# Mutating a nanobody against maize IN2-1

The target is the GST C-terminal domain of protein IN2-1 from Zea mays.

Target sequence: DGPALLPEDAAKRQFADELFASANAFTKALYSPLLSHAAVSDEVVAALDKLEADLSKFDDGPFFLGQFSLADVAYVTILERVQIYYSHLRNYDIAQGRPNLQEFIDEMNKIEAYAQTKNDPLFLLDLAKSHL

Starting nanobody, numbered sequentially rather than by an antibody scheme: QVQLQESGGGLVQAGGSLRLSCAASRSLDGLYKMNWYRQPPGMQRELVATITSDGSTDYADSVKGRFTISRDRARNTVYLQMNSLKPEDTGVYYCNALIVDLDDYELYDYWGQGTQVTVSS

The predicted pose of the binder on its target:
Amino acid sequence: DGPALLPEDAAKRQFADELFASANAFTKALYSPLLSHAAVSDEVVAALDKLEADLSKFDDGPFFLGQFSLADVAYVTILERVQIYYSHLRNYDIAQGRPNLQEFIDEMNKIEAYAQTKNDPLFLLDLAKSHL
Amino acid sequence: QVQLQESGGGLVQAGGSLRLSCAASRSLDGLYKMNWYRQPPGMQRELVATITSDGSTDYADSVKGRFTISRDRARNTVYLQMNSLKPEDTGVYYCNALIVDLDDYELYDYWGQGTQVTVSS
Repeated sequence: DGPALLPEDAAKRQFADELFASANAFTKALYSPLLSHAAVSDEVVAALDKLEADLSKFDDGPFFLGQFSLADVAYVTILERVQIYYSHLRNYDIAQGRPNLQEFIDEMNKIEAYAQTKNDPLFLLDLAKSHL
Repeated sequence: QVQLQESGGGLVQAGGSLRLSCAASRSLDGLYKMNWYRQPPGMQRELVATITSDGSTDYADSVKGRFTISRDRARNTVYLQMNSLKPEDTGVYYCNALIVDLDDYELYDYWGQGTQVTVSS
């Protein structure tokens, strides 16, 4: 019963395809400075700003396609981790100045299925301190 | 799941050279950080060298200028070239990988079994 369904709306389905195609590039943009012990780069800022804009594409809800879908699951998995890493290792709040992203994260945390699968923040921080 | 296999260890006289290899069971095309650690006799494991997927490298002070980490993407292999070896370099050398899995976006930590390096005077 998770977010297996995609919308029948053609524009939403096309946008979902674009989001899935971009997920690896987003992941690479966010993790690369962390792995290389580099500062927050213009590439990171640009990737987050693009995601902020993407969240405004549809106005019928706070999720990427308006309503909850598989696209949200893909991106929240990445965001859960990098939010902790950037906050604690770079003193950078990825959601600051990005109200759509902040609302997306807040609304995802209300979904019981996602809330029950999140990693312990202390575990993620410990991993980051050991390796990042 | 990734398996790491070290090779190239052995006995060498001081001043000599060895090249360690760490073969990964799958492609190194993604986001990763590969490390060489060593454990000297009776001591704790210590970081020796690091290479990241963007090509950046870093070294422990004790080996700078003598050791070089490199990679061969076609062979899914990371190398540690160890020159001007000293008895203090004796230990078990471990390959370690921190890999971002692009299927589930998790960070995973993998270790090889280790290879013995013994430097005699």

All structures and binding outcomes here are computational predictions, and none has been measured.

## L102E, D104T and E106D

With L102E, D104T and E106D together in CDR3, the nanobody is predicted to bind more tightly than the starting design. Binder Leu102 packs against target Asn24 and Thr27, whereas glutamate finds no steady partner. Binder Asp104 only grazes target Thr77, but Thr104 makes a backbone hydrogen bond to target Arg81. The shorter Asp106 gives up Glu106's packing on that arginine while keeping the salt bridge.

Elsewhere, binder Thr52 gains packing on target Leu35, binder Leu107 reaches target Ala128, and binder Tyr105 adds a backbone hydrogen bond to target Tyr31. No single mutation can take the credit. All three carry forward in the reference, the best design so far.

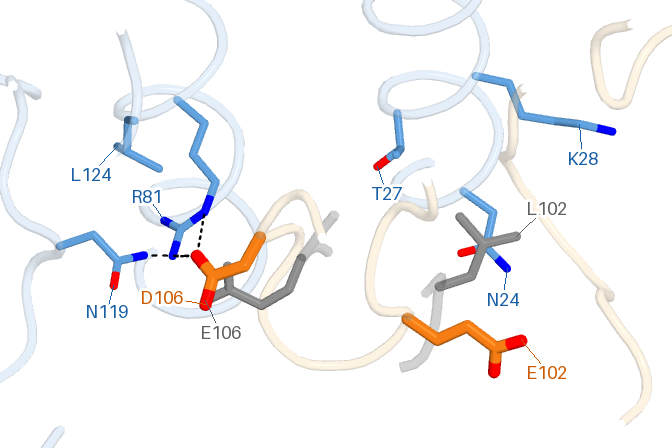
E106D and L102E near target Asn24, Thr27 and Arg81, with old side chains in gray, new ones in orange and target residues in blue. In every panel, a dashed line is a polar contact in that particular model; the description keeps to bonds found in a majority of the models.

## Y105E

The predicted consequence of Y105E is a large loss in binding. In the reference, this CDR3 tyrosine lies against target Thr27, Tyr31, Thr77 and Ile78. With glutamate, no reliable bound structure emerges. Burying a charge against this uncharged patch is plausibly costly, and Tyr105 stays.

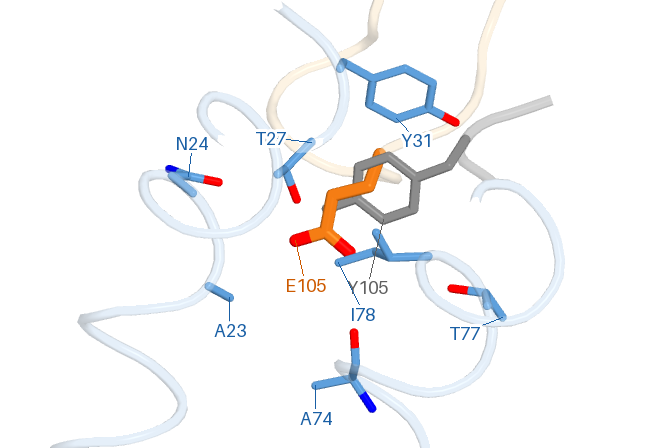
Y105E beside target Thr27, Tyr31, Thr77 and Ile78.

## T52F

When T52F is applied, binding is expected to weaken sharply. Thr52 in CDR2 rests on target Leu35 and Ser36, and the phenylalanine variant cannot be placed confidently on the target. The ring may simply be too large for the space a threonine fills.

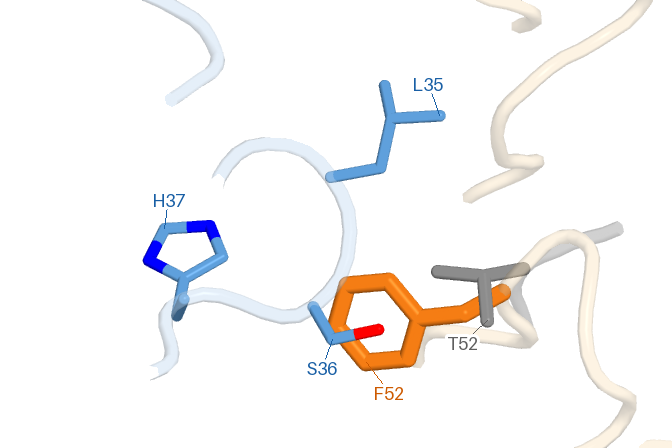
T52F laid onto the reference pose, near target Leu35, Ser36 and His37.

## L107M

The computed verdict on L107M is strongly detrimental. Leu107 in CDR3 sits among target Tyr85, Leu127, Ala128 and Leu132, a largely hydrophobic cluster. Methionine is hydrophobic too, yet gives no dependable complex, which suggests that the site selects for shape as well.

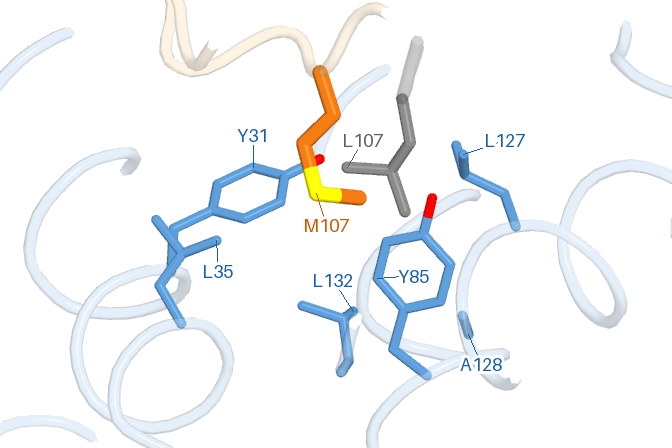
L107M among target Tyr85, Leu127, Ala128 and Leu132.

## L31I

It would seem that L31I leaves predicted affinity far lower. Leu31 in CDR1 lies along a target helix, touching Thr27, Lys28, Tyr31 and Leu35. With isoleucine, the binding mode becomes uncertain. Moving the branch closer to the backbone may spoil the fit or alter the loop's shape.

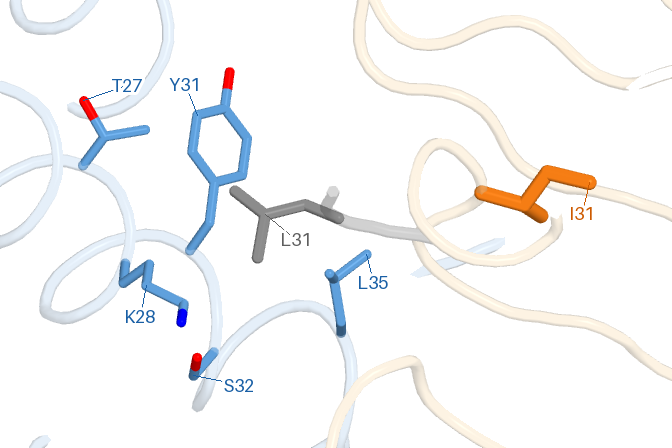
L31I laid onto the reference pose, beside target Thr27, Lys28, Tyr31 and Leu35.

## L98F

L98F is predicted to bind more loosely than the reference. Leu98 in CDR3 packs on target His131, and phenylalanine extends that contact to target Leu35 and Leu132. Its neighbors shift, however. Binder Tyr32 picks up target Leu35, while binder Leu31 and Lys33 both lose their packing on it, and Leu31 also leaves target Tyr31. The ring appears to gain contacts at the expense of CDR1, so Leu98 stays.

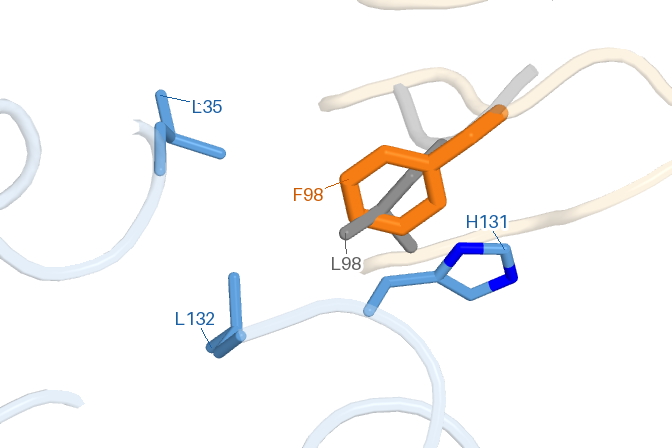
L98F beside target Leu35, His131 and Leu132.

## S56I

For S56I, the prediction is a gain in binding. Ser56 in CDR2 hardly reaches target Ser36, while the larger isoleucine packs against it. Nearby, binder Asp54 gains a salt bridge to target Lys28 and a hydrogen bond to target Ser32. The added packing may settle the loop where these polar contacts can form. Ile56 joins the reference.

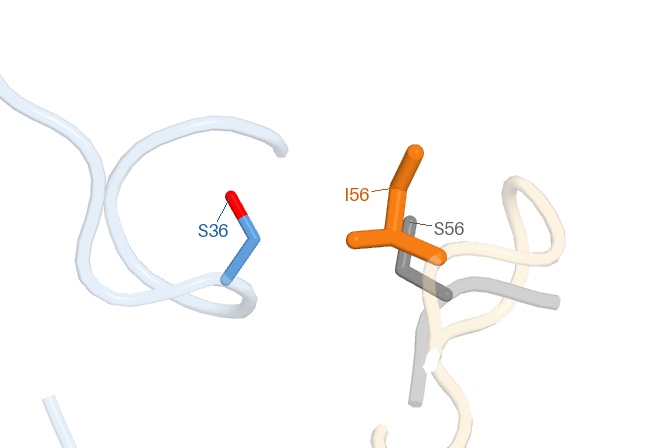
S56I next to target Ser36.

## K33G, T104D and Y105I

Applying K33G, T104D and Y105I together is predicted to weaken binding greatly, leaving no trustworthy pose. Lys33 in CDR1 packs on target Leu35 and hydrogen bonds to target His37 and the backbone of His131, and glycine has no side chain to do this work. The other mutations change CDR3 where it meets target Arg81 and the patch around target Tyr31. Any of the three could be responsible, and none is kept.

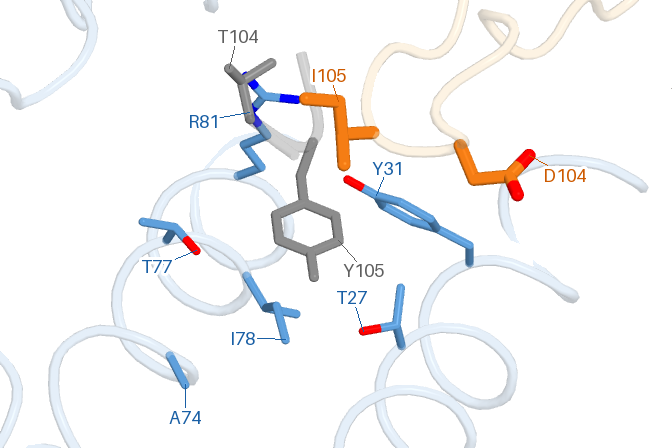
Y105I and T104D near target Tyr31, Thr77, Ile78 and Arg81.

## L31G, K33R and Y105L

The combination of L31G, K33R and Y105L is computed to be highly detrimental, again without a credible complex. Glycine removes binder Leu31's packing on target Thr27, Lys28 and Tyr31. Arginine keeps the charge of binder Lys33 but changes its hydrogen-bonding geometry, and leucine replaces the flat ring of binder Tyr105. These effects cannot be separated, and the reference stands.

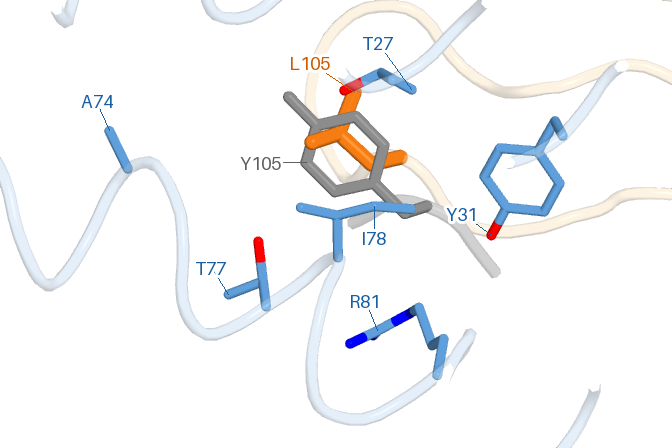
Y105L near target Thr27, Tyr31, Thr77 and Ile78.

## D106G

D106G appears to leave predicted affinity much lower. The salt bridge from this CDR3 aspartate to target Arg81 disappears, and glycine only brushes target Tyr31 and Arg81.

Binder Tyr105, Leu107 and Trp111 gain packing on target Ala23, Tyr31 and His131, respectively. But binder Leu31 loses target Tyr31, binder Thr52 loses target Leu35, and binder Asp54 loses its salt bridge to target Lys28. Changes across all three loops suggest that Asp106 helps position the whole nanobody.

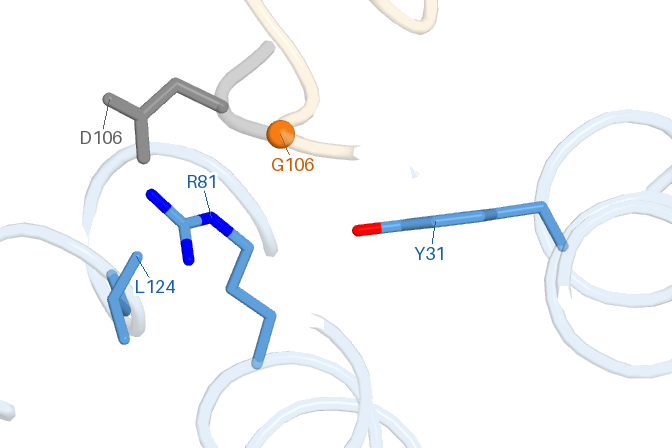
D106G near target Tyr31, Arg81 and Leu124.

## Y32L

Y32L is expected to bind far more loosely than the reference. Tyr32 in CDR1 makes only glancing contact with target Leu35, yet leucine yields no convincing complex. The target contacts do not explain this, though the ring might support the loop between binder Leu31 and Lys33.

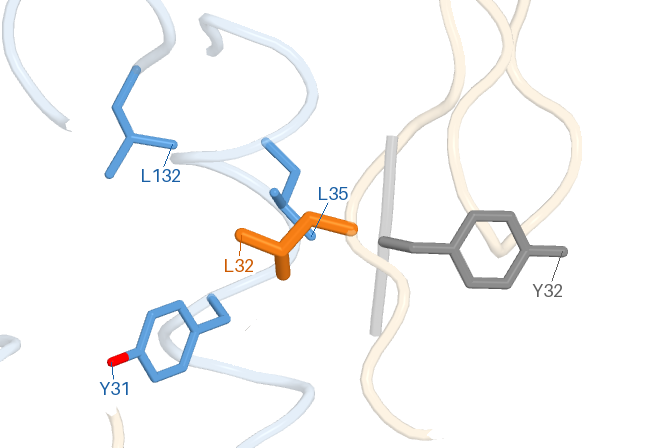
Y32L laid onto the reference pose, near target Tyr31, Leu35 and Leu132.

## D106F

The modelled effect of D106F is a steep loss in binding, with no reliable pose. Phenylalanine cannot replace the salt bridge between binder Asp106 and target Arg81. Since both glycine and a large ring fare badly, the missing negative charge is the simplest shared explanation.

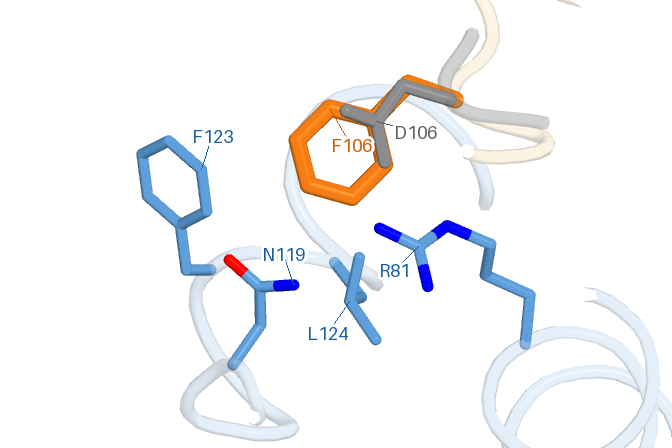
D106F laid onto the reference pose, near target Arg81, Phe123 and Leu124.

## T104I

With T104I, binding is expected to weaken severely. Thr104 in CDR3 makes a backbone hydrogen bond to target Arg81, which isoleucine could in principle keep, but the variant finds no well-defined position on the target. That contact alone does not account for the loss. The site may prefer a small polar side chain, such as threonine or the starting aspartate.

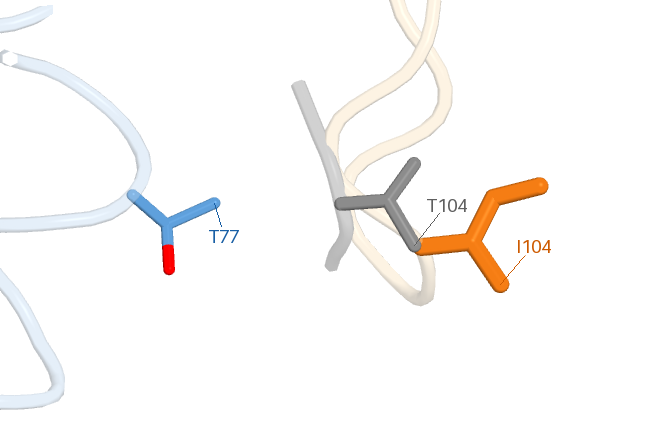
T104I laid onto the reference pose, next to target Thr77.

## Y105G

Y105G comes out as strongly beneficial in the predictions. Glycine gives up the tyrosine's packing on target Thr27, Tyr31, Thr77 and Ile78, but keeps the backbone hydrogen bond to Tyr31. Binder Lys33 gains packing on target His131, while binder Leu31 loses its contact with target Tyr31.

These contacts do not explain so large a gain. Perhaps glycine relieves crowding or allows a backbone shape that other residues resist. That would fit the poor showing of glutamate here, and of isoleucine and leucine, although those two came with other mutations. Gly105 enters the reference.

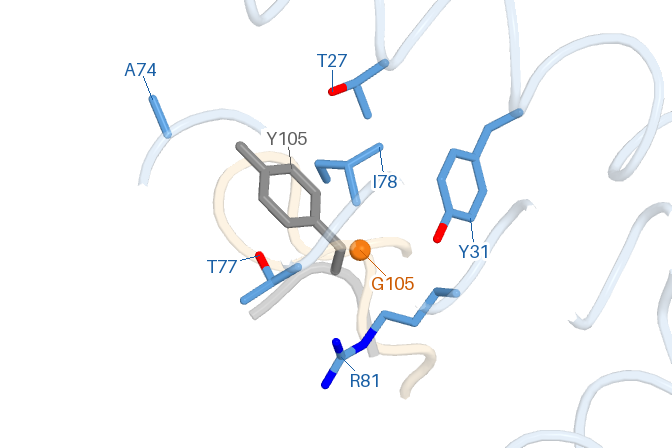
Y105G beside target Thr27, Tyr31, Thr77 and Ile78.

## S53D

S53D seems to leave predicted affinity about where it was. Ser53 in CDR2 only skims target Leu35, whereas aspartate forms a salt bridge with target Lys28. Meanwhile binder Asp54 loses its own bridge to that lysine and its hydrogen bond to target Ser32. One acid apparently just takes over from the other, and the reference keeps Ser53.

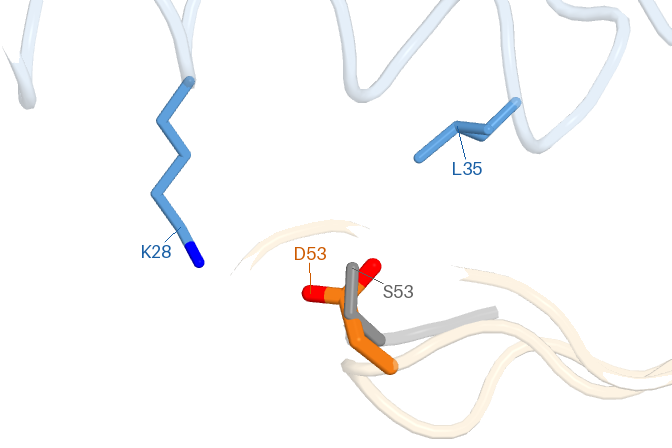
S53D near target Lys28 and Leu35.

## Y108H

Y108H is about level with the reference in predicted binding. Tyr108 in CDR3 has only a marginal contact with target Leu127, and histidine has no consistent partner. The position seems to contribute little, and the mutation is not carried forward.

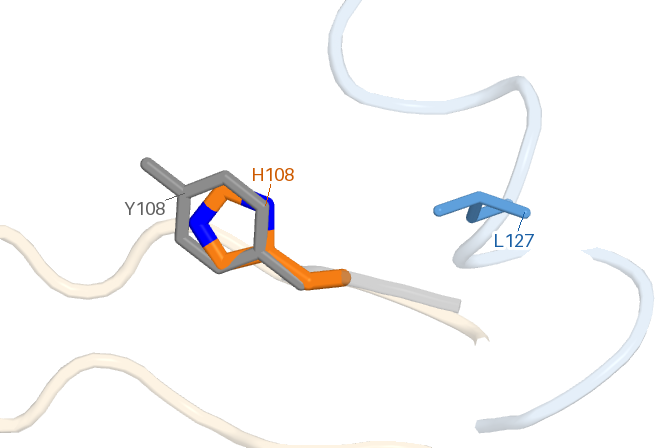
Y108H near target Leu127.

## L107I

For L107I, the prediction is a large loss in binding. Isoleucine in this CDR3 position still touches target Tyr85, Leu127 and Leu132, but trades Ala128 for Tyr31. Binder Asp109 moves from target Leu127 to His131, and binder Lys33 loses its packing on that histidine. Together with the methionine result, this suggests that leucine's particular shape seats the loop in the hydrophobic cluster.

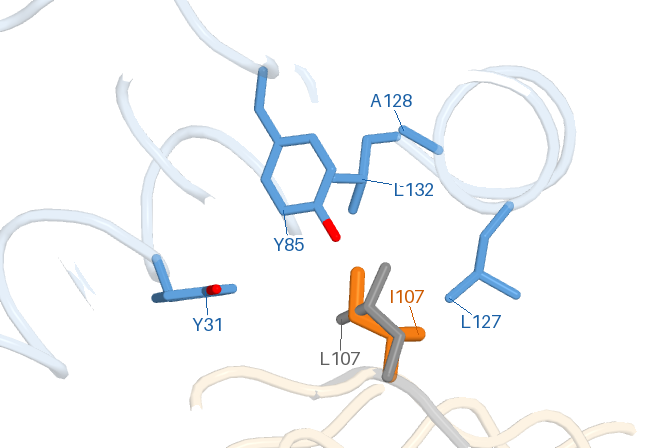
L107I among target Tyr31, Tyr85, Leu127, Ala128 and Leu132.

## The final design

The best design overall carries S56I, L102E, D104T, Y105G and E106D. It is predicted to bind far better than the starting nanobody, and its interface is modelled with confidence.

Final sequence: QVQLQESGGGLVQAGGSLRLSCAASRSLDGLYKMNWYRQPPGMQRELVATITSDGITDYADSVKGRFTISRDRARNTVYLQMNSLKPEDTGVYYCNALIVDEDTGDLYDYWGQGTQVTVSS

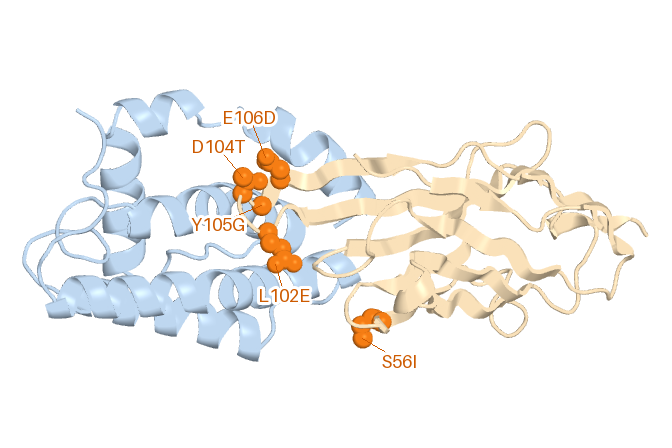
The final complex, with the target in pale blue, the binder in pale orange and the side chains that differ from the start as orange spheres.

## What this target wants from a binder

In CDR3, the predictions favor an acid at binder position 106 to pair with target Arg81, and leucine at 107 against target Tyr85, Leu127, Ala128 and Leu132. Just before them, they favor threonine at 104 and glycine at 105, which make backbone hydrogen bonds to target Thr77, Arg81 and Tyr31. Moderate hydrophobic side chains add packing, with binder Leu98 on target His131 and binder Val100 on target Tyr31 and Leu35.

In CDR1, the favored design keeps Leu31 along the target helix and Tyr32 beside it. Binder Lys33 links target Leu35, His37 and His131, although it is never varied alone. In CDR2, the predictions favor a compact Thr52, isoleucine at 56 against target Ser36, and an acid facing target Lys28, with no benefit from a second.

They disfavor aromatic rings at binder positions 52, 98 and 106, glutamate at 105, isoleucine at 104 and losing the charge at 106. Even conservative replacements for binder Leu31 and Leu107 are predicted to be costly. Against this target, a close fit and a well-placed backbone appear to matter more than extra side-chain contact.